Biochemist: Which surface does this minibinder cover on its target, an RloB domain-containing protein from Bacteroidota?

The target sequence: MRCRCSGNTCKIKSIKTAQLIASNPSIELWFLLHYKNQTASISSQDCIRELSNRNRHSYQKGVIDKNLEIKLTENLTIACKRASHLILFNNPSSNMNVFINELDQAKRNKS

The starting binder: QRYFPPPEGYEDDPFYIVIPDDGNVWVIDYGKGPAEFDLEEIKEKYANGASIASIIEEFFSRMKEFAEELQQ

Predicted complex (target, then binder):
Amino acid sequence: MRCRCSGNTCKIKSIKTAQLIASNPSIELWFLLHYKNQTASISSQDCIRELSNRNRHSYQKGVIDKNLEIKLTENLTIACKRASHLILFNNPSSNMNVFINELDQAKRNKS
Amino acid sequence: QRYFPPPEGYEDDPFYIVIPDDGNVWVIDYGKGPAEFDLEEIKEKYANGASIASIIEEFFSRMKEFAEELQQ
Repeated sequence: MRCRCSGNTCKIKSIKTAQLIASNPSIELWFLLHYKNQTASISSQDCIRELSNRNRHSYQKGVIDKNLEIKLTENLTIACKRASHLILFNNPSSNMNVFINELDQAKRNKS
Repeated sequence: QRYFPPPEGYEDDPFYIVIPDDGNVWVIDYGKGPAEFDLEEIKEKYANGASIASIIEEFFSRMKEFAEELQQ
């Protein structure tokens, strides 16, 4: 499936339009932004190494331990700020802040 | 064909969340295939106090289940 993106939206060949959220090189870059302001190019494997070091516990792909969960909660705002300064699809980048904003808006509208 | 080809020069597995205007959420950890989620369910869970971490764990769990089904 091919995608053409403009800002936070993209067109998918067989779908009208879509909001694309992307973390590059991987989701672990988004986690790492909760610990530091990563701006230099980094591999997925190095993200995992950095996470393990800073969390002082070996990170396993797809497993969010208690310390990481606390970090993802406590530092959400600063992680979103760090992500907002990165360019989508560059290494490194994440626009997870856009996804979180969608959830925050929905929560405000329901209350 | 891949759901989202990586940009030229990328060596890793990008993580995607795709929110179509008229459909459900697709979550793709590249190379592991899509897991489909109901966006309204995600919004409701978040509004009821679910953490972002728990939502991402749900994404991981569904992608793992999808990968296991393909092996059968």

Structural biologist: It covers an exposed strand edge and the neighboring helices. The binder's first strand pairs with the target's around Q19, I21 and S23, while its helices lie over target F31, I64, F99 and L103. These structures and all effects on binding come from prediction, so they are plausible estimates rather than measurements.

Biochemist: Round one makes F4V, A47Q and F60S in the binder. What happens?

Structural biologist: The calculation disfavors them. F60, in the second helix, lies against target I27, F31, G62 and I64; serine keeps only G62, and the binder moves. Loop residue 4 trades target I12 for F89, and Q47, in the first helix, hydrogen-bonds to the backbone of target A106. Losing the ring at 60 is a likely cost, though no mutation is isolated.

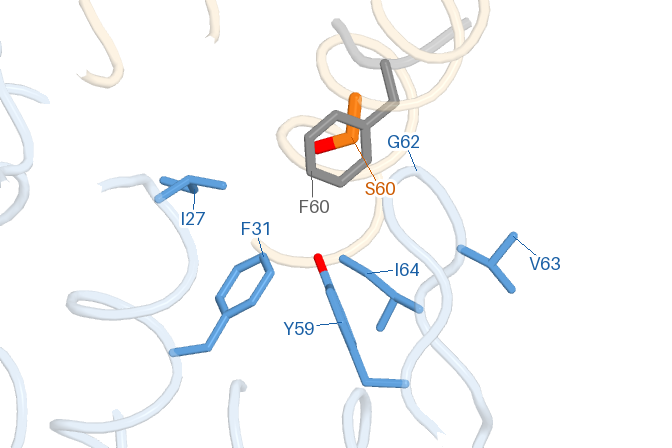
F60S near target I27, F31, G62 and I64, with the old side chain gray, the new one orange and target residues blue. The close-ups each come from a single predicted structure, whose polar contacts are dashed; the text follows the consensus of the predictions, so the two can differ.

Biochemist: What about Y10F and D12S, in the binder's opening loop?

Structural biologist: The calculation is indifferent, so the starting design remains the current lead. F10 touches target N24 and F89 just as tyrosine does, suggesting the hydroxyl adds little here. Residue 12 leaves target S44, touching P25 and hydrogen-bonding to N24 instead.

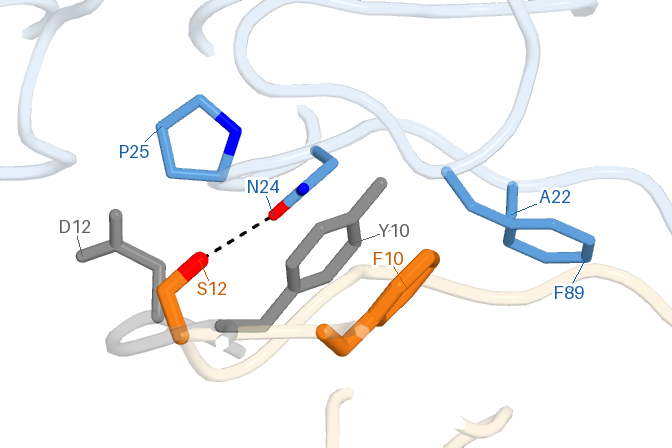
Y10F and D12S near target N24, P25 and F89, with the old binder overlaid on the new pose.

Biochemist: And P5M with Y46K?

Structural biologist: Neither favored nor disfavored. Y46, in the first helix, rests against target L103, D104 and K107 and hydrogen-bonds to D104. Lysine keeps L103 and forms a salt bridge with D104, which may offset losing the ring. M5, in the loop, only grazes the target's N-terminus.

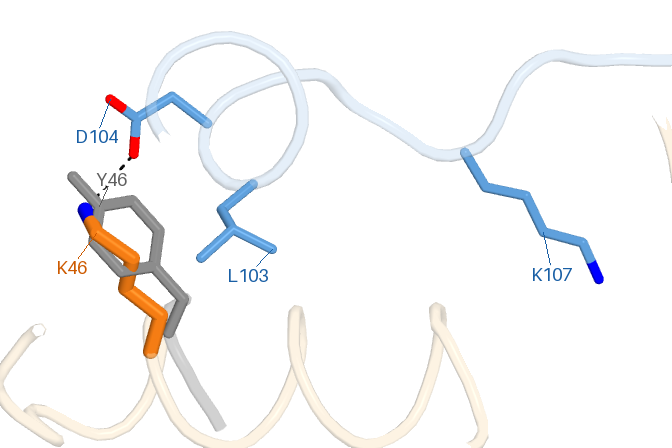
Y46K beside target L103, D104 and K107.

Biochemist: Round four combines E11Q in the loop with V18I and P20K in the first strand.

Structural biologist: This set is favored by the calculation and becomes the current lead. I18 settles against target T17 and L20, and K20 against I15, where their predecessors make only glancing contact. Binder I19 and D21 gain backbone hydrogen bonds to target A18 and K16. Proline lacks a backbone NH and restricts strand geometry, so removing it may help the pairing, but the credit belongs to the set. Q11 merely brushes target N24.

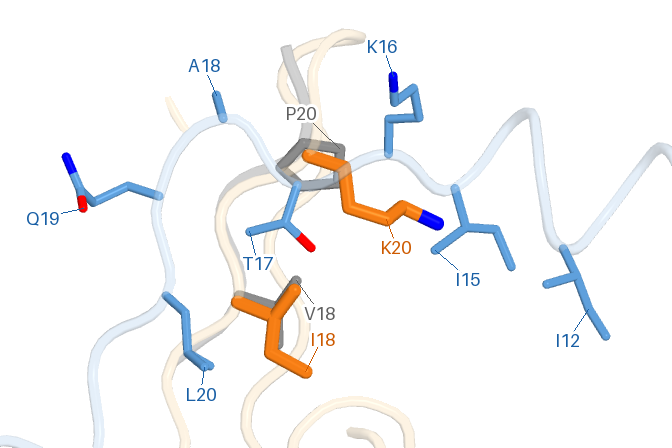
V18I and P20K along target I15, K16, T17, A18 and L20.

Biochemist: How do F15Y and G31K fare on that new lead?

Structural biologist: They are disfavored. Residue 15, in the first strand, still touches target I27 but loses its backbone bond to S23. The recently gained backbone bonds to target A18 and K16 also disappear. Loop residue 31 has no steady contact either way, though replacing a flexible glycine could strain the binder's fold.

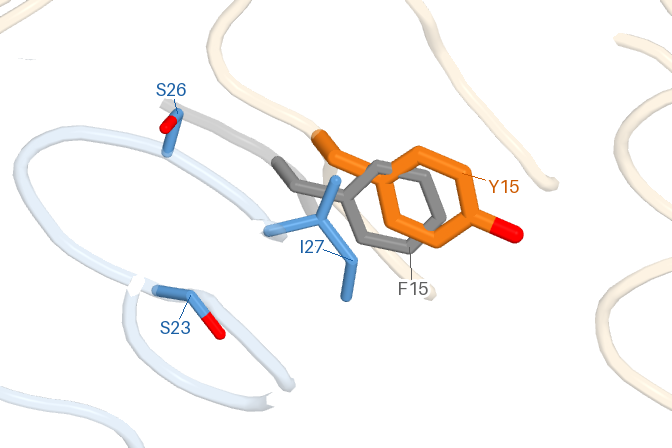
F15Y near target S23, S26 and I27.

Biochemist: Suppose F15Y comes with Y10V and D12S instead.

Structural biologist: The calculation sees little difference from the current lead, which stays. This time Y15 keeps the bond to target S23 and touches both S26 and I27, so tyrosine can fit here. V10 meets target F89, while S12 gives up hydrogen bonds to target S44 and bonds to N24.

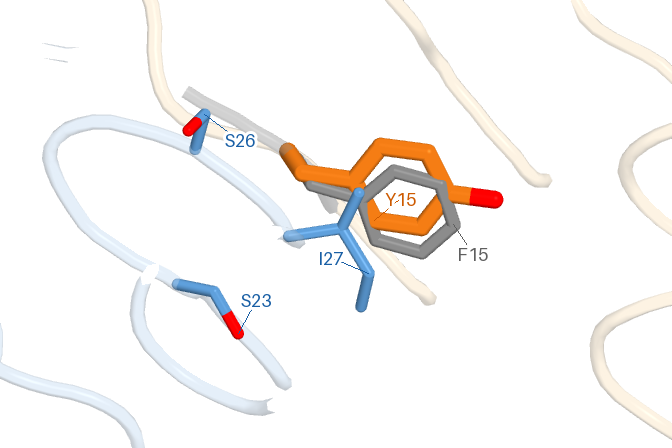
F15Y alongside target S23, S26 and I27.

Biochemist: Round seven tries F15T, I42W and A47Q.

Structural biologist: That combination is strongly disfavored. T15 retains the bond to target S23 and adds one to the I27 backbone, and Q47 again bonds to target A106. In the first helix, however, residue 42 leaves target L103 for F99, while binder I17 loses F99. The bulky tryptophan may disturb this hydrophobic patch, and the added hydrogen bonds do not rescue the design.

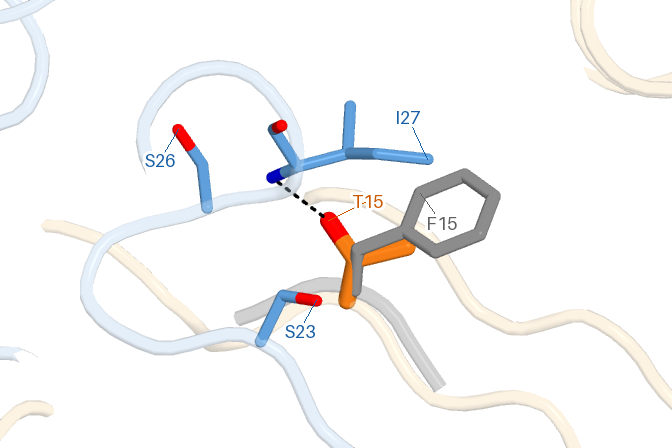
F15T near target S23, S26 and I27.

Biochemist: What does F15Y do together with I19D?

Structural biologist: The calculation disfavors the pair heavily. I19, in the first strand, makes backbone bonds to target A18 and Q19 and leans on F99. Aspartate loses all of that. The binder moves, I17 loses its pairing with target I21, and Y15 slips to target A22. Since Y15 is tolerated in round six, I suspect the charge, which is costly to bury beside a phenylalanine.

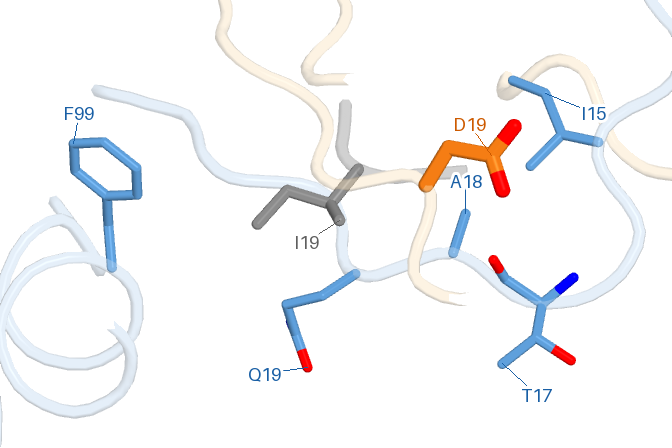
I19D near target T17, A18, Q19 and F99.

Biochemist: Next come Y10L, K20I and I55M.

Structural biologist: These too are strongly disfavored. K20 touches target I15, whereas isoleucine just skims I21. Binder I18 now pairs with target I21, and F15 loses S23 and I27, suggesting the strand has slid out of register. L10 has no steady contact, and M55, in the second helix, sits more firmly on target L103. The contacts don't reveal which mutation causes the slide.

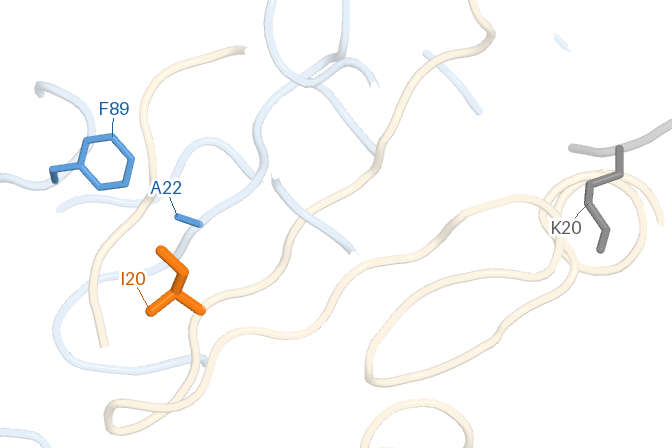
K20I with target A22 and F89, the old binder superimposed on the new pose.

Biochemist: And Y10Q, F15N and F60I?

Structural biologist: The calculation comes out far against them. N15 loses target S23 and I27, and I60 keeps only G62, much like the earlier serine. The binder repositions, and its I17 loses target M96 and F99. Q10 stays marginal. Both phenylalanines normally contact target I27, so removing them together probably leaves that hydrophobic area poorly covered.

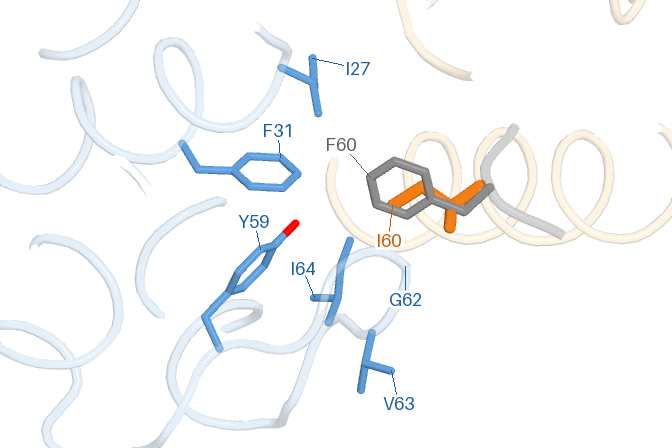
F60I near target I27, F31, G62 and I64.

Biochemist: Round eleven brings Y10A, W26Y and I42Y.

Structural biologist: They are disfavored by a wide margin. Residue 26, in the second strand, moves from target I15 to I12. Y42 scarcely reaches target L103, and binder I19 loses F99, while residue 10 remains peripheral. As in round seven, an aromatic at 42 accompanies lost contact with target F99, hinting that the space suits isoleucine better.

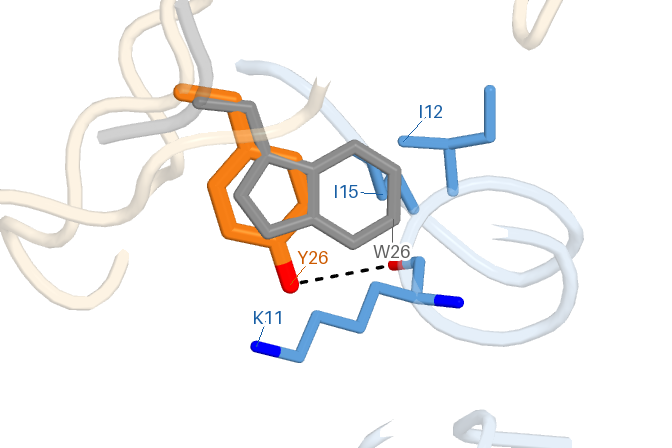
W26Y near target K11, I12 and I15.

Biochemist: What follows from G9Q and E57S?

Structural biologist: No appreciable change in the calculation, and the current lead stands. Loop residue 9 has no steady contact before or after. In the second helix, serine gives up most of E57's contact with target I64, so that contact appears dispensable.

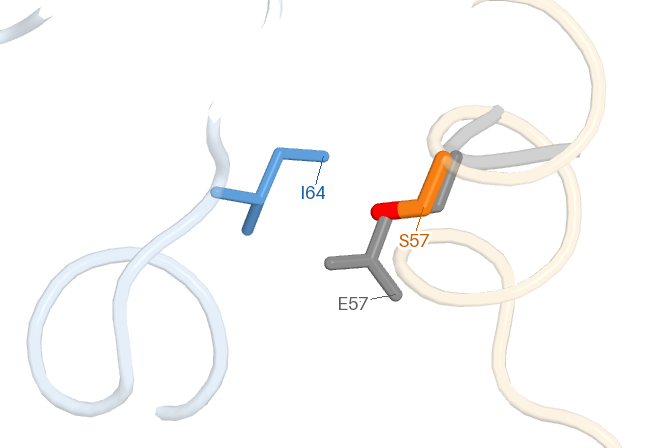
E57S beside target I64.

Biochemist: How about Q1Y, Y46M and E57Q?

Structural biologist: The set is disfavored. M46 keeps target L103 but loses D104 and K107. Unlike tyrosine or lysine, methionine cannot donate a side-chain hydrogen bond to D104, which may matter. Q57 bonds to the backbone of target G62 and I64, and residue 1 stays clear of the target. Binder I18 and I19 also lose strand contacts, so the cost may lie partly there.

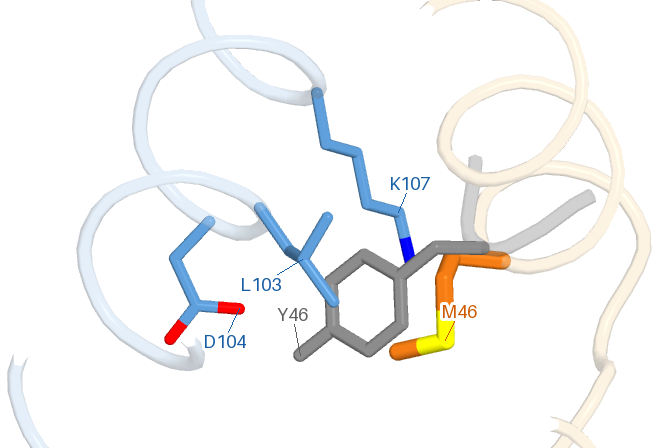
Y46M beside target L103, D104 and K107.

Biochemist: Round fourteen pairs P5E with F15Y.

Structural biologist: The calculation favors this pair, which becomes the current lead. Y15 keeps its backbone bond to target S23 and contacts S26 and I27. E5 only brushes target F89, but the binder shifts and its loop finds new partners: P6 meets target T9 and I12, and Y10 hydrogen-bonds to the F89 backbone. Binder I17 does lose target F99. Y15 makes the same contacts in round six without a gain, so removing the rigid proline may help the loop settle, though P5M shows no such benefit in round three.

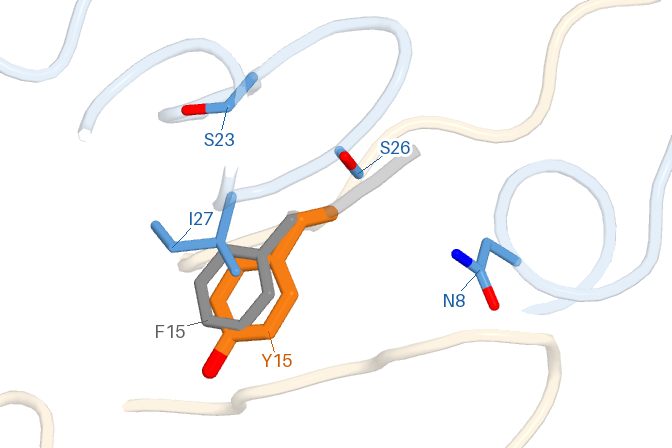
F15Y near target N8, S23, S26 and I27.

Biochemist: From there, what do D12S and I17V do?

Structural biologist: They are sharply disfavored. V17 still pairs with target I21, but the shorter side chain loses M96. S12 keeps a hydrogen bond to target N24 while losing the backbone bond to T9. The binder moves, with P6 leaving target T9 and I12, and D13 losing its backbone bond to N8. D12S is tolerated in earlier rounds, but the rearranged loop may depend more on aspartate, so either mutation could be responsible.

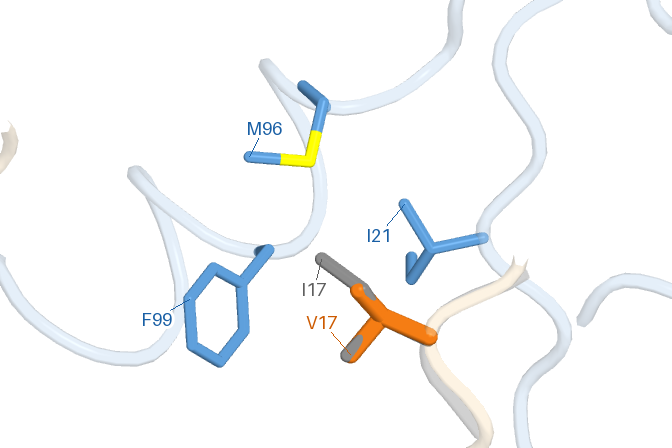
I17V near target I21, M96 and F99.

Biochemist: And G9Q, D12S and Y16I?

Structural biologist: The calculation strongly disfavors them. Y16, in the first strand, spans target N8, T9, I12, L20 and A22 and hydrogen-bonds to T9. Isoleucine reaches only A22. S12 loses its hold on target T9 and N24, Q9 has no steady partner, and binder P6 detaches as the complex rearranges. The tyrosine plausibly braces this region, although D12S again clouds the attribution.

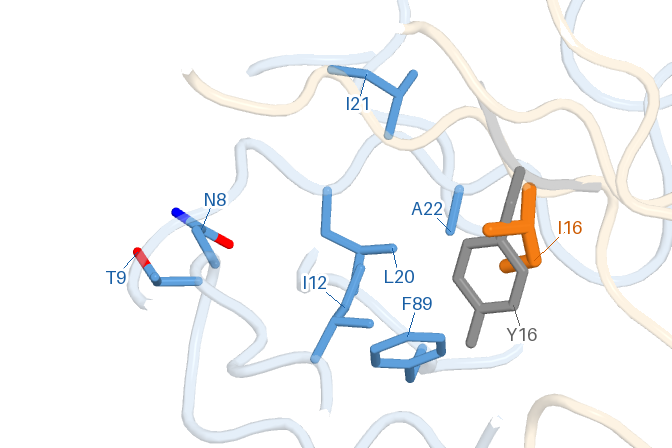
Y16I near target N8, T9, I12, L20 and A22.

Biochemist: Which design comes out best overall?

Structural biologist: The one from round fourteen, carrying P5E, E11Q, F15Y, V18I and P20K. The calculation favors it far above the start, and its predicted interface is confident.

Its sequence: QRYFEPPEGYQDDPYYIIIKDDGNVWVIDYGKGPAEFDLEEIKEKYANGASIASIIEEFFSRMKEFAEELQQ

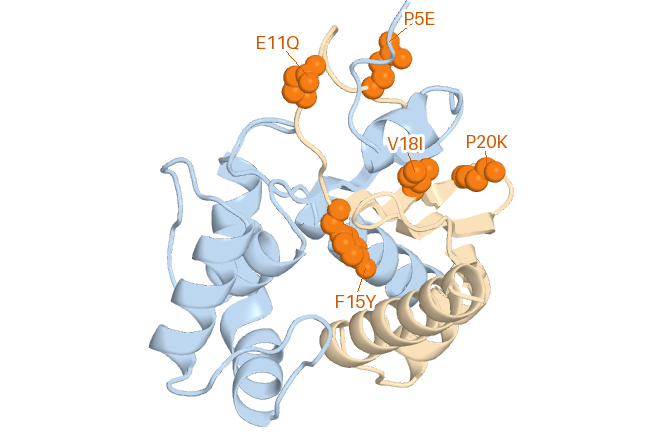
The final complex, with the target pale blue, the binder pale orange and side chains that differ from the start as orange spheres.

Biochemist: So what does this target want from a binder?

Structural biologist: With the caution that the mutations all come in groups, the predictions favor a strand held in register along target T17 to S23. On the binder, that means an aromatic at 15 against target I27, tyrosine at 16 toward T9 and I12, and isoleucines at 17, 18 and 19 for M96, L20 and F99. Lysine at 20 and tryptophan at 26 belong to the favored arrangement, as does a loop with P6, Y10 and D12 lying across target T9, N24 and F89.

In the helices, they favor phenylalanine at 60 over target I27, F31 and I64, isoleucine at 42 against L103, and tyrosine or lysine at 46 to engage both L103 and D104. Positions 9 and 57 seem more forgiving. The predictions argue against a charge at 19, aromatic bulk at 42, smaller side chains at 15, 16, 17 or 60, and trading hydrophobic coverage for scattered hydrogen bonds.